Side-chain changes in a minibinder against a glycosyl transferase family 28 domain

The target is a glycosyl transferase family 28 C-terminal domain-containing protein.

Target sequence: MIFVTVGTVQFNDLVKKIDEIAKSSKEEFLIQIGEGKYIPKHCKWFRFKVPLTEYFKKSKLVITHGGAGTLFECLNLGVRIIAVPNLGAKASHQLDLVYELDKAGYIIMSDLENLEKAIYDKKNLKEYVKVKCTIDKVIENFLNISSS

Starting binder sequence: MLTKDDFKEIFFDYLKDYAKNHGFPDEVVEKAAKEFDKQIDPADTSEDMLRIALNYMVAITRVAERLRRRR

The two are predicted to dock like this:
């Protein structure tokens, strides 16, 4: 399954593009369309659900508008990510983070024109692996959270 | 190109969102932010800064997941 999320706002151009791709694809698509007015004709959809974690776990690929929470949750779960960001977004530094994650090879950044190519790209991405780092233990101890 | 100050702002905003959602005290937020500053300040390259930021942000995500599952 490929899960697509635009979050809770609208991104009709992304939803339309995915719907077009899904029409001729063998892949199963599920789209969170948020407040968008375009209704997909060739894939399943919903507007709002909390949490999204089970959709991420079931997916071989997540396509997102670049929300930081989605990015880091998917990286933690080891899910392949394509981000289609809006460069005019209000939170400029978080969109710059998408550029850096793509440049480092952790995610794929795409625009709408190249999205279908990105979906079928078999490029190997870096897996986020915590090796030789004690930082999360420091945070867990500091926040009084026992491990496992 | 993201600077050290840019990464500190990104992490602090991310940490505040998680602390708000889980009811973390302000003291915990401040101490976690200071620990991030200690790690990011000596970084020499953009690649090192990105890895430090990614490690911390993913660690916050994992902590939040444990809280949600446990309570």
């Amino acid at each position: 399954m490929i899960f697509v999320t635009v979050g809770t706002v609208q991104f009709n151009d992304l939803v339309k593009k995915i719907d077009e791709i899904a029409k001729s694809s063998k892949e199963e698509f599920l789209i969170q369309i948020g407040e968008g007015k375009y209704i997909p004709k060739h894939c399943k959809w919903f507007r709002f659900k909390v949490p999204l974690t089970e959709y991420f776990k079931k997916s071989k690929l997540v396509i997102t508008h670049g929300g930081a929470g989605t990015l880091f949750e998917c990286l933690n779960l080891g899910v392949r990510i394509i981000a289609v960001p809006n460069l005019g977004a209000k939170a400029s530094h978080q969109l710059d983070l998408v550029y850096e994650l793509d440049k480092a090879g952790y995610i794929i950044m795409s625009d709408l024109e190249n999205l279908e190519k990105a979906i079928y790209d078999k490029k190997n991405l870096k897996e986020y692996v915590k090796v030789k780092c004690t930082i999360d233990k420091v945070i867990e101890n500091f926040l009084n959270i026992s491990s496992s | 190109m993201l600077t050290k100050d840019d990464f500190k702002e990104i992490f602090f905003d991310y940490l505040k969102d998680y602390a708000k959602n889980h009811g973390f005290p302000d003291e915990v937020v401040e101490k976690a932010a200071k620990e991030f500053d200690k790690q990011i300040d000596p970084a020499d390259t953009s690649e090192d800064m990105l890895r430090i930021a990614l490690n911390y942000m993913v660690a916050i995500t994992r902590v939040a997941e444990r809280l949600r599952r446990r309570r």

All structures here are computed, and so is every judgment that a mutation raises, lowers or preserves binding; nothing is measured.

The first round makes Y14L/V58W in the binder, and predicted binding to the target is steady. In the first helix, L14 covers target A68 and F72 much as the tyrosine did. In the third helix, V58 lay against target N76 and Y128, whereas the much larger tryptophan lies against K130. The pair rearranges contacts without a net benefit, and the starting design remains the best design so far.

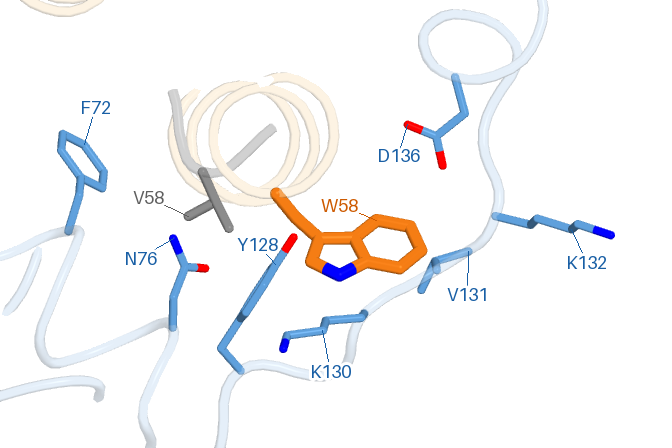
V58W near target N76, Y128 and K130, with the old side chain in gray, the new one in orange and target residues in blue. Dashes in these pictures mark polar contacts in a single prediction; the text follows the consensus of the predictions, so the two can differ.

Once F7Y/L50M is made, the modelled interaction is preserved. F7, in the first helix, had no lasting contact with the target, and the tyrosine only grazes target E100. In the third helix, the longer, more flexible M50 keeps target E100 but exchanges L101 for A104 and Y106. One nonpolar contact seems about as useful as another here, and neither mutation is kept.

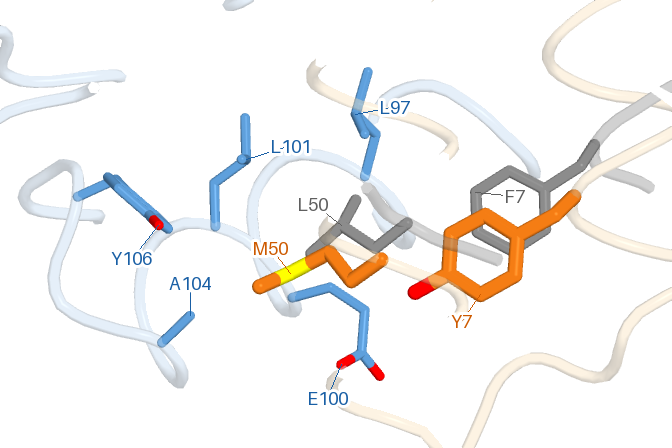
L50M and F7Y with target L97, E100, L101, A104 and Y106.

Judged against the best design so far, N55D/M57G/R66K confers improved predicted binding. All three lie in the third helix. D55 retains the asparagine's hydrogen bond to target Y128 and now rests against V131. Glycine at 57 gives up most of the methionine's contact with target F72, while K66 maintains the arginine's salt bridge to E140.

Nearby, binder Y56 gains a hydrogen bond to target T134, binder A59 meets target C133, and binder R62 no longer sits close to the like charge of target K130. Removing bulk at 57 may let the helix settle differently, and an aspartate may suit a loop that carries lysines, but no mutation can be credited alone. All three are carried forward.

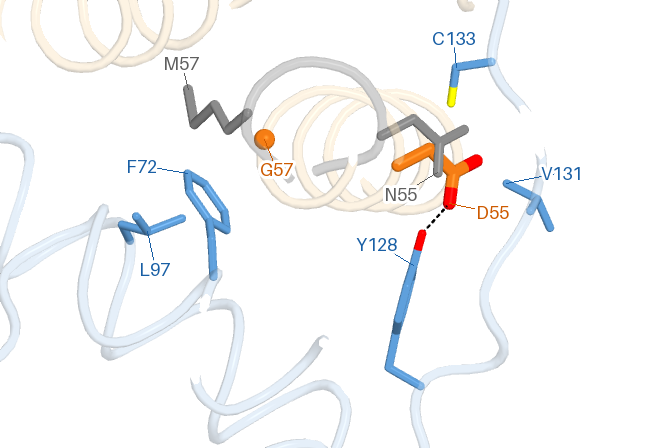
N55D and M57G with target F72, Y128, V131 and C133.

For R62S, computed binding is about level with the best design so far. In that design the arginine reaches from the third helix to hydrogen-bond with the backbone of target V131. Serine is too short to do so and merely brushes target N76. The bond appears dispensable, perhaps because water competes well for such polar groups. R62 stays.

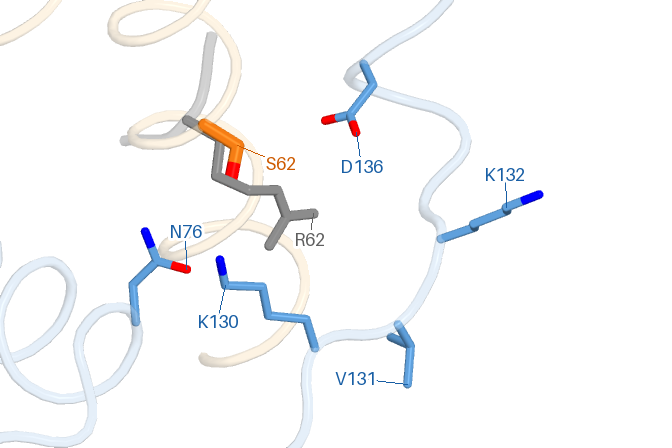
R62S with target N76, K130, V131 and D136.

Once A53L/T61L is made, the predicted interaction is strengthened. A53 hardly reached target F72, but leucine presses against its ring. Two turns along the same helix, T61 contacted target E73, and L61 adds F72 while keeping E73. Binder V58 and R62 also come to rest against target K130, although binder A59 leaves C133. Enclosing an aromatic ring with nonpolar side chains is a plausible source of the gain, whichever leucine matters more. Both are retained.

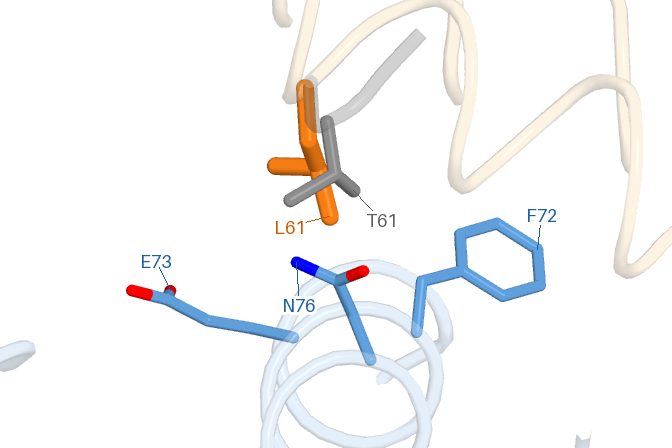
T61L with target F72, E73 and N76.

Judged against the best design so far, D55Y/L61F confers diminished predicted binding. D55 had become a polar anchor, hydrogen-bonded to target Y128 and the backbone of V131. Tyrosine lies against the same residues without those bonds. F61 keeps target E73 but loses F72, and the neighbouring binder contacts with target T134 and K130 also disappear. The rings may be too bulky or rigid to reproduce the earlier fit, though either could be responsible. The pair is dropped.

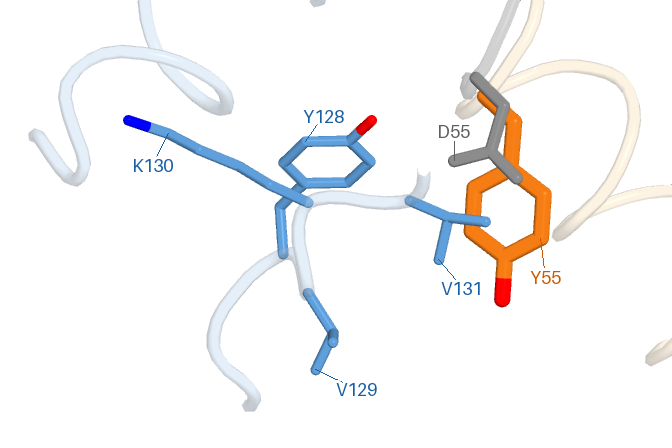
D55Y beside target Y128, V129, K130 and V131.

For Y14F/E47A/G57K, predicted binding is far lower. Beforehand, binder Y14 lay against target G69 and F72, E47 in the third helix formed a salt bridge with target K126, and G57 sat just within reach of F72. The mutant cannot be placed reliably on the target, so there are no new contacts to read. A long, charged lysine beside the nonpolar F72 patch is a reasonable suspect, but the lost salt bridge and tyrosine hydroxyl cannot be excluded. None of the three is kept.

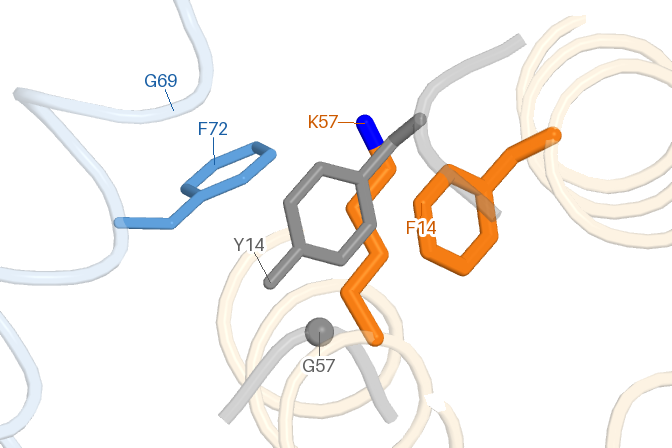
Y14F and G57K with target G69 and F72.

Once Y56L is made, the computed interaction is essentially unchanged. The third-helix tyrosine contacted target C133 and I135 and hydrogen-bonded to T134; leucine retains only I135. Binder F11 and A32 also lose touch with I135, and D55 loses a backbone hydrogen bond to target Y128. The contacts do not explain why these losses cost so little, although nonpolar cover of I135 may be the main job at 56. The tyrosine remains.

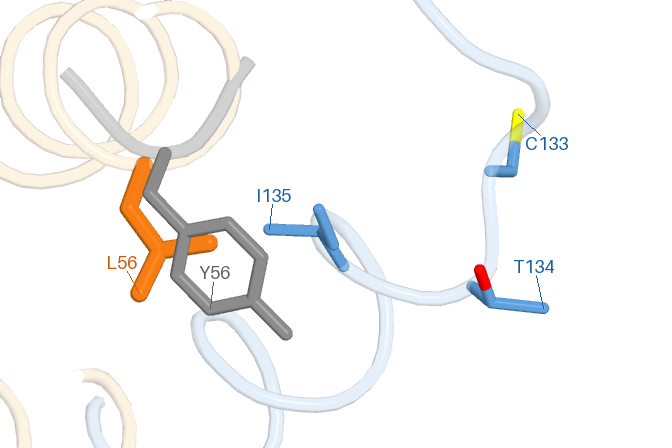
Y56L with target C133, T134 and I135.

Judged against the best design so far, R51M/L54F confers weaker predicted binding. R51 only skimmed target Y106, V129 and V131, and methionine settles against Y106. One turn along the third helix, L54 sat among target F72, L75, L101, Y106 and Y128, with a backbone hydrogen bond to Y128. Phenylalanine reaches L71 but loses Y106 and that bond, while binder E35 and Y56 both lose hydrogen bonds to target T134. The larger ring may displace the helix from a pocket that leucine already fills, though its effect is not separated from that of R51M. Both are set aside.

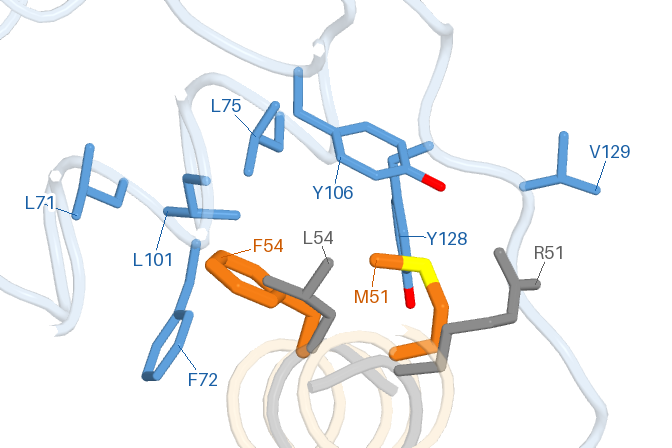
L54F and R51M with target L71, F72, L75, L101, Y106 and Y128.

For S46M, predicted binding is higher. The serine, near the start of the third helix, had no persistent target contact, whereas methionine extends to target E100. Although glutamate ends in a charge, its methylene groups offer a surface to a nonpolar neighbour. Binder L53 also gains target L97, while binder F11 loses target I135 and D55 lies less closely against V131. This mutation alone accounts for the gain, probably by extending the nonpolar edge of the interface, and it joins the best design so far.

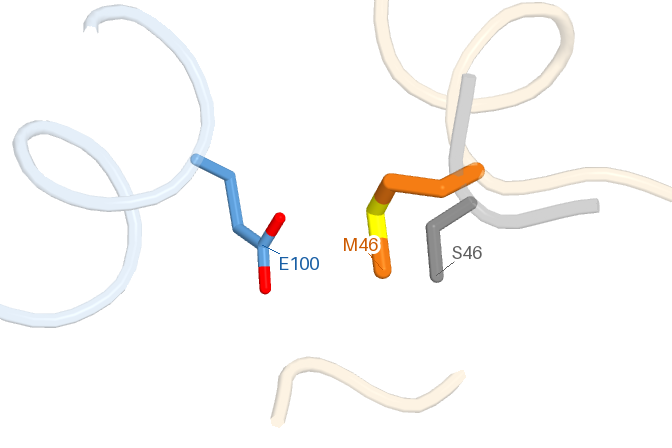
S46M beside target E100.

Once V28I is made, the modelled interaction holds at its previous level. In the second helix, valine contacted target F142, and isoleucine additionally reaches I139 and L143. The chemistry suits this nonpolar stretch of target helix, yet the wider contact brings no evident benefit, and V28 stays.

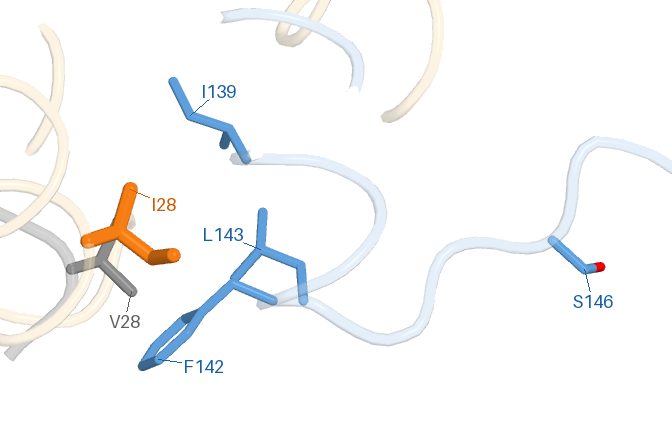
V28I with target I139, F142 and L143.

Judged against the best design so far, F24N confers no clear change in predicted binding. The phenylalanine, in the loop between the first two helices, lay against target L143, and asparagine does too. That a small polar residue can replace the ring suggests this contact contributes little. The mutation is not adopted.

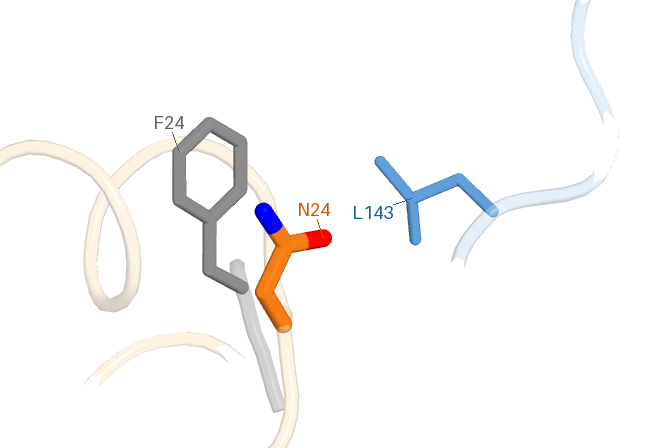
F24N beside target L143.

For E27F/G57A, computed binding is steady. E27, in the second helix, had no stable partner on the target, and phenylalanine meets target F142. Alanine at 57 makes firmer contact with target F72 than glycine did, but binder V58 loses F72 and L53 loses L97. Gains and losses may cancel. A methyl group at 57 is tolerated in this pairing, but neither mutation is carried forward.

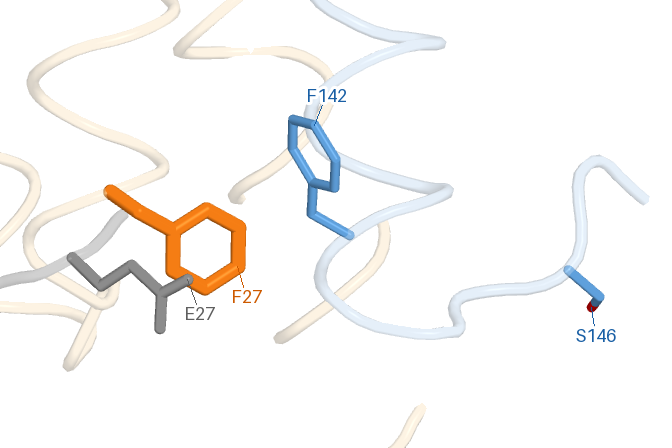
E27F with target F142 and S146.

Once F24L is made, the predicted interaction is preserved. Leucine lets go of target L143 altogether. Elsewhere, binder F11 and I60 gain target I135, and binder R62 loses a hydrogen bond to target N76. Together with F24N, this suggests that the loop position needs no aromatic ring, although F24 is left in place.

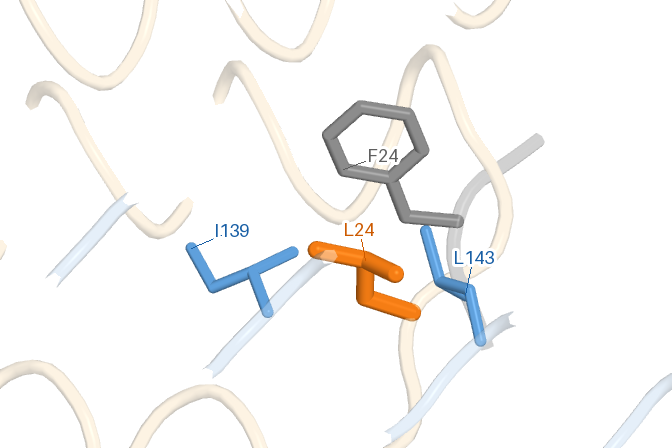
F24L with target I139 and L143.

Judged against the best design so far, K31L/L50I/R51K leaves modelled binding about the same. In the second helix, residue 31 shifts from target F142 to V138. I50 keeps target E100 but loses L101, and residue 51 moves from target V131 to Y128. Binder P25 picks up target L143, while the salt bridge between binder E47 and target K126 disappears. Its loss without an overall penalty hints that it was not the main cause of the earlier Y14F/E47A/G57K result. The three mutations are not kept.

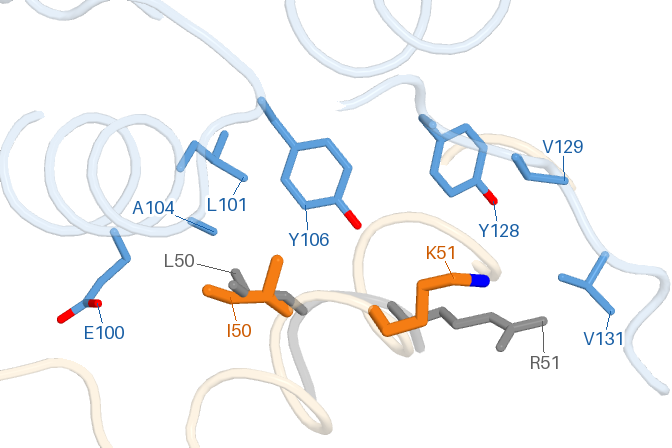
L50I and R51K with target E100, L101, Y106, Y128 and V131.

For V28L, predicted binding is level. Like isoleucine, leucine adds target I139 and L143 to the valine's contact with F142, and binder F11 regains target I135. Two differently branched side chains thus give the same result, suggesting that valine already supplies what this site needs. It is retained.

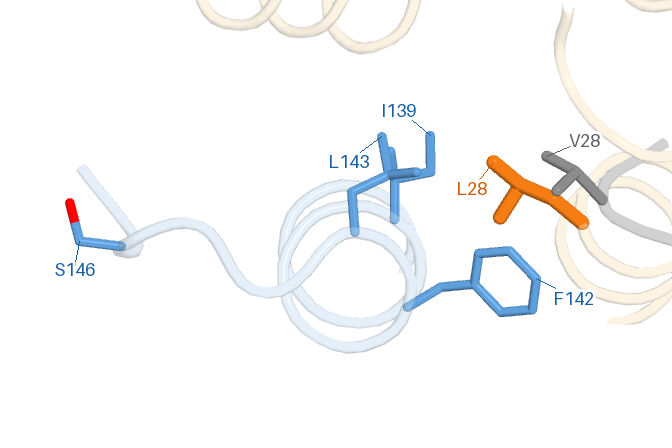
V28L with target I139, F142 and L143.

Once R51V is made, the computed interaction is maintained. Arginine lay against target V131, while the short valine only brushes Y106, Y128 and V131. Binder E47 gains target Y106 and D55 gains C133, but L54 loses L101 and Y106. Position 51 seems to need neither length nor charge, which points suspicion toward L54F in the earlier R51M/L54F pair. R51 stays.

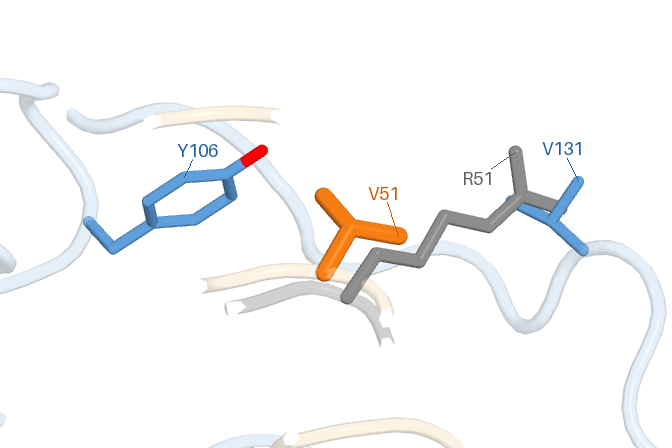
R51V with target Y106 and V131.

Judged against the best design so far, Y14W/R70S confers improved predicted binding. Tyrosine covered target G69 and F72, and the broader tryptophan also spans A68. Alanine and glycine leave the surface of a helix open to a flat ring. Near the binder's C terminus, R70 only grazed target N144, and serine has no lasting contact. Binder D55 recovers its close fit against target V131, while L54 loses Y106. The tryptophan is the likelier contributor, though it is never tested alone, and both mutations are kept.

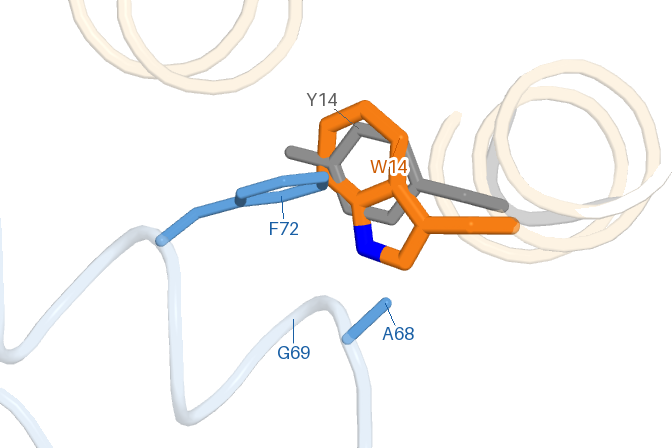
Y14W with target A68, G69 and F72.

The best design overall carries Y14W/S46M/A53L/N55D/M57G/T61L/R66K/R70S. It is predicted to bind far better than the starting design, and its interface is modelled with confidence.

Final binder sequence: MLTKDDFKEIFFDWLKDYAKNHGFPDEVVEKAAKEFDKQIDPADTMEDMLRILLDYGVAILRVAEKLRRSR

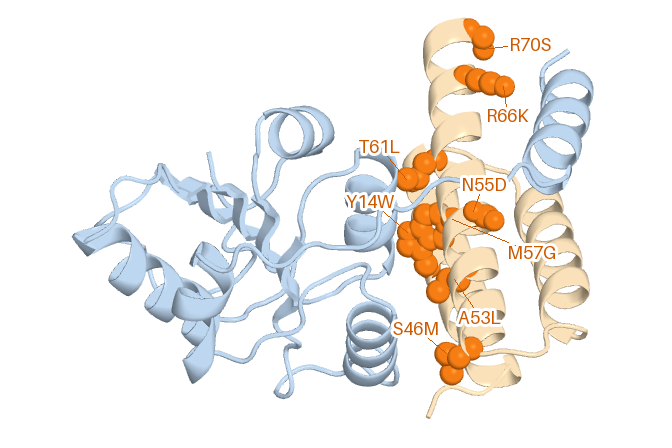
The whole final complex, with the target in pale blue, the binder in pale orange and side chains that differ from the start as orange spheres.

The predictions favor a binder that surrounds target F72 with fitted nonpolar side chains: tryptophan at 14, lying over target A68 and G69, and leucines at 53, 54 and 61. L54 also reaches target L75, L101 and Y128, while methionine at 46 extends the interface along target E100 beside binder L50. They favor a small residue at 57 and aspartate at 55, hydrogen-bonded to target Y128 and the backbone of V131. Binder K66 keeps a salt bridge with target E140, and position 56 covers target I135 with either tyrosine or leucine. Of the retained mutations, only S46M is shown to help by itself.

The predictions disfavor the combinations that put lysine at 57 or aromatic rings at 54, 55 and 61, so these are best avoided, even though individual blame remains uncertain. Binder positions 24, 28, 51 and 62 accept the single substitutions tried with little predicted effect, and extra contact with the target helix around F142 and L143 brings no clear predicted gain.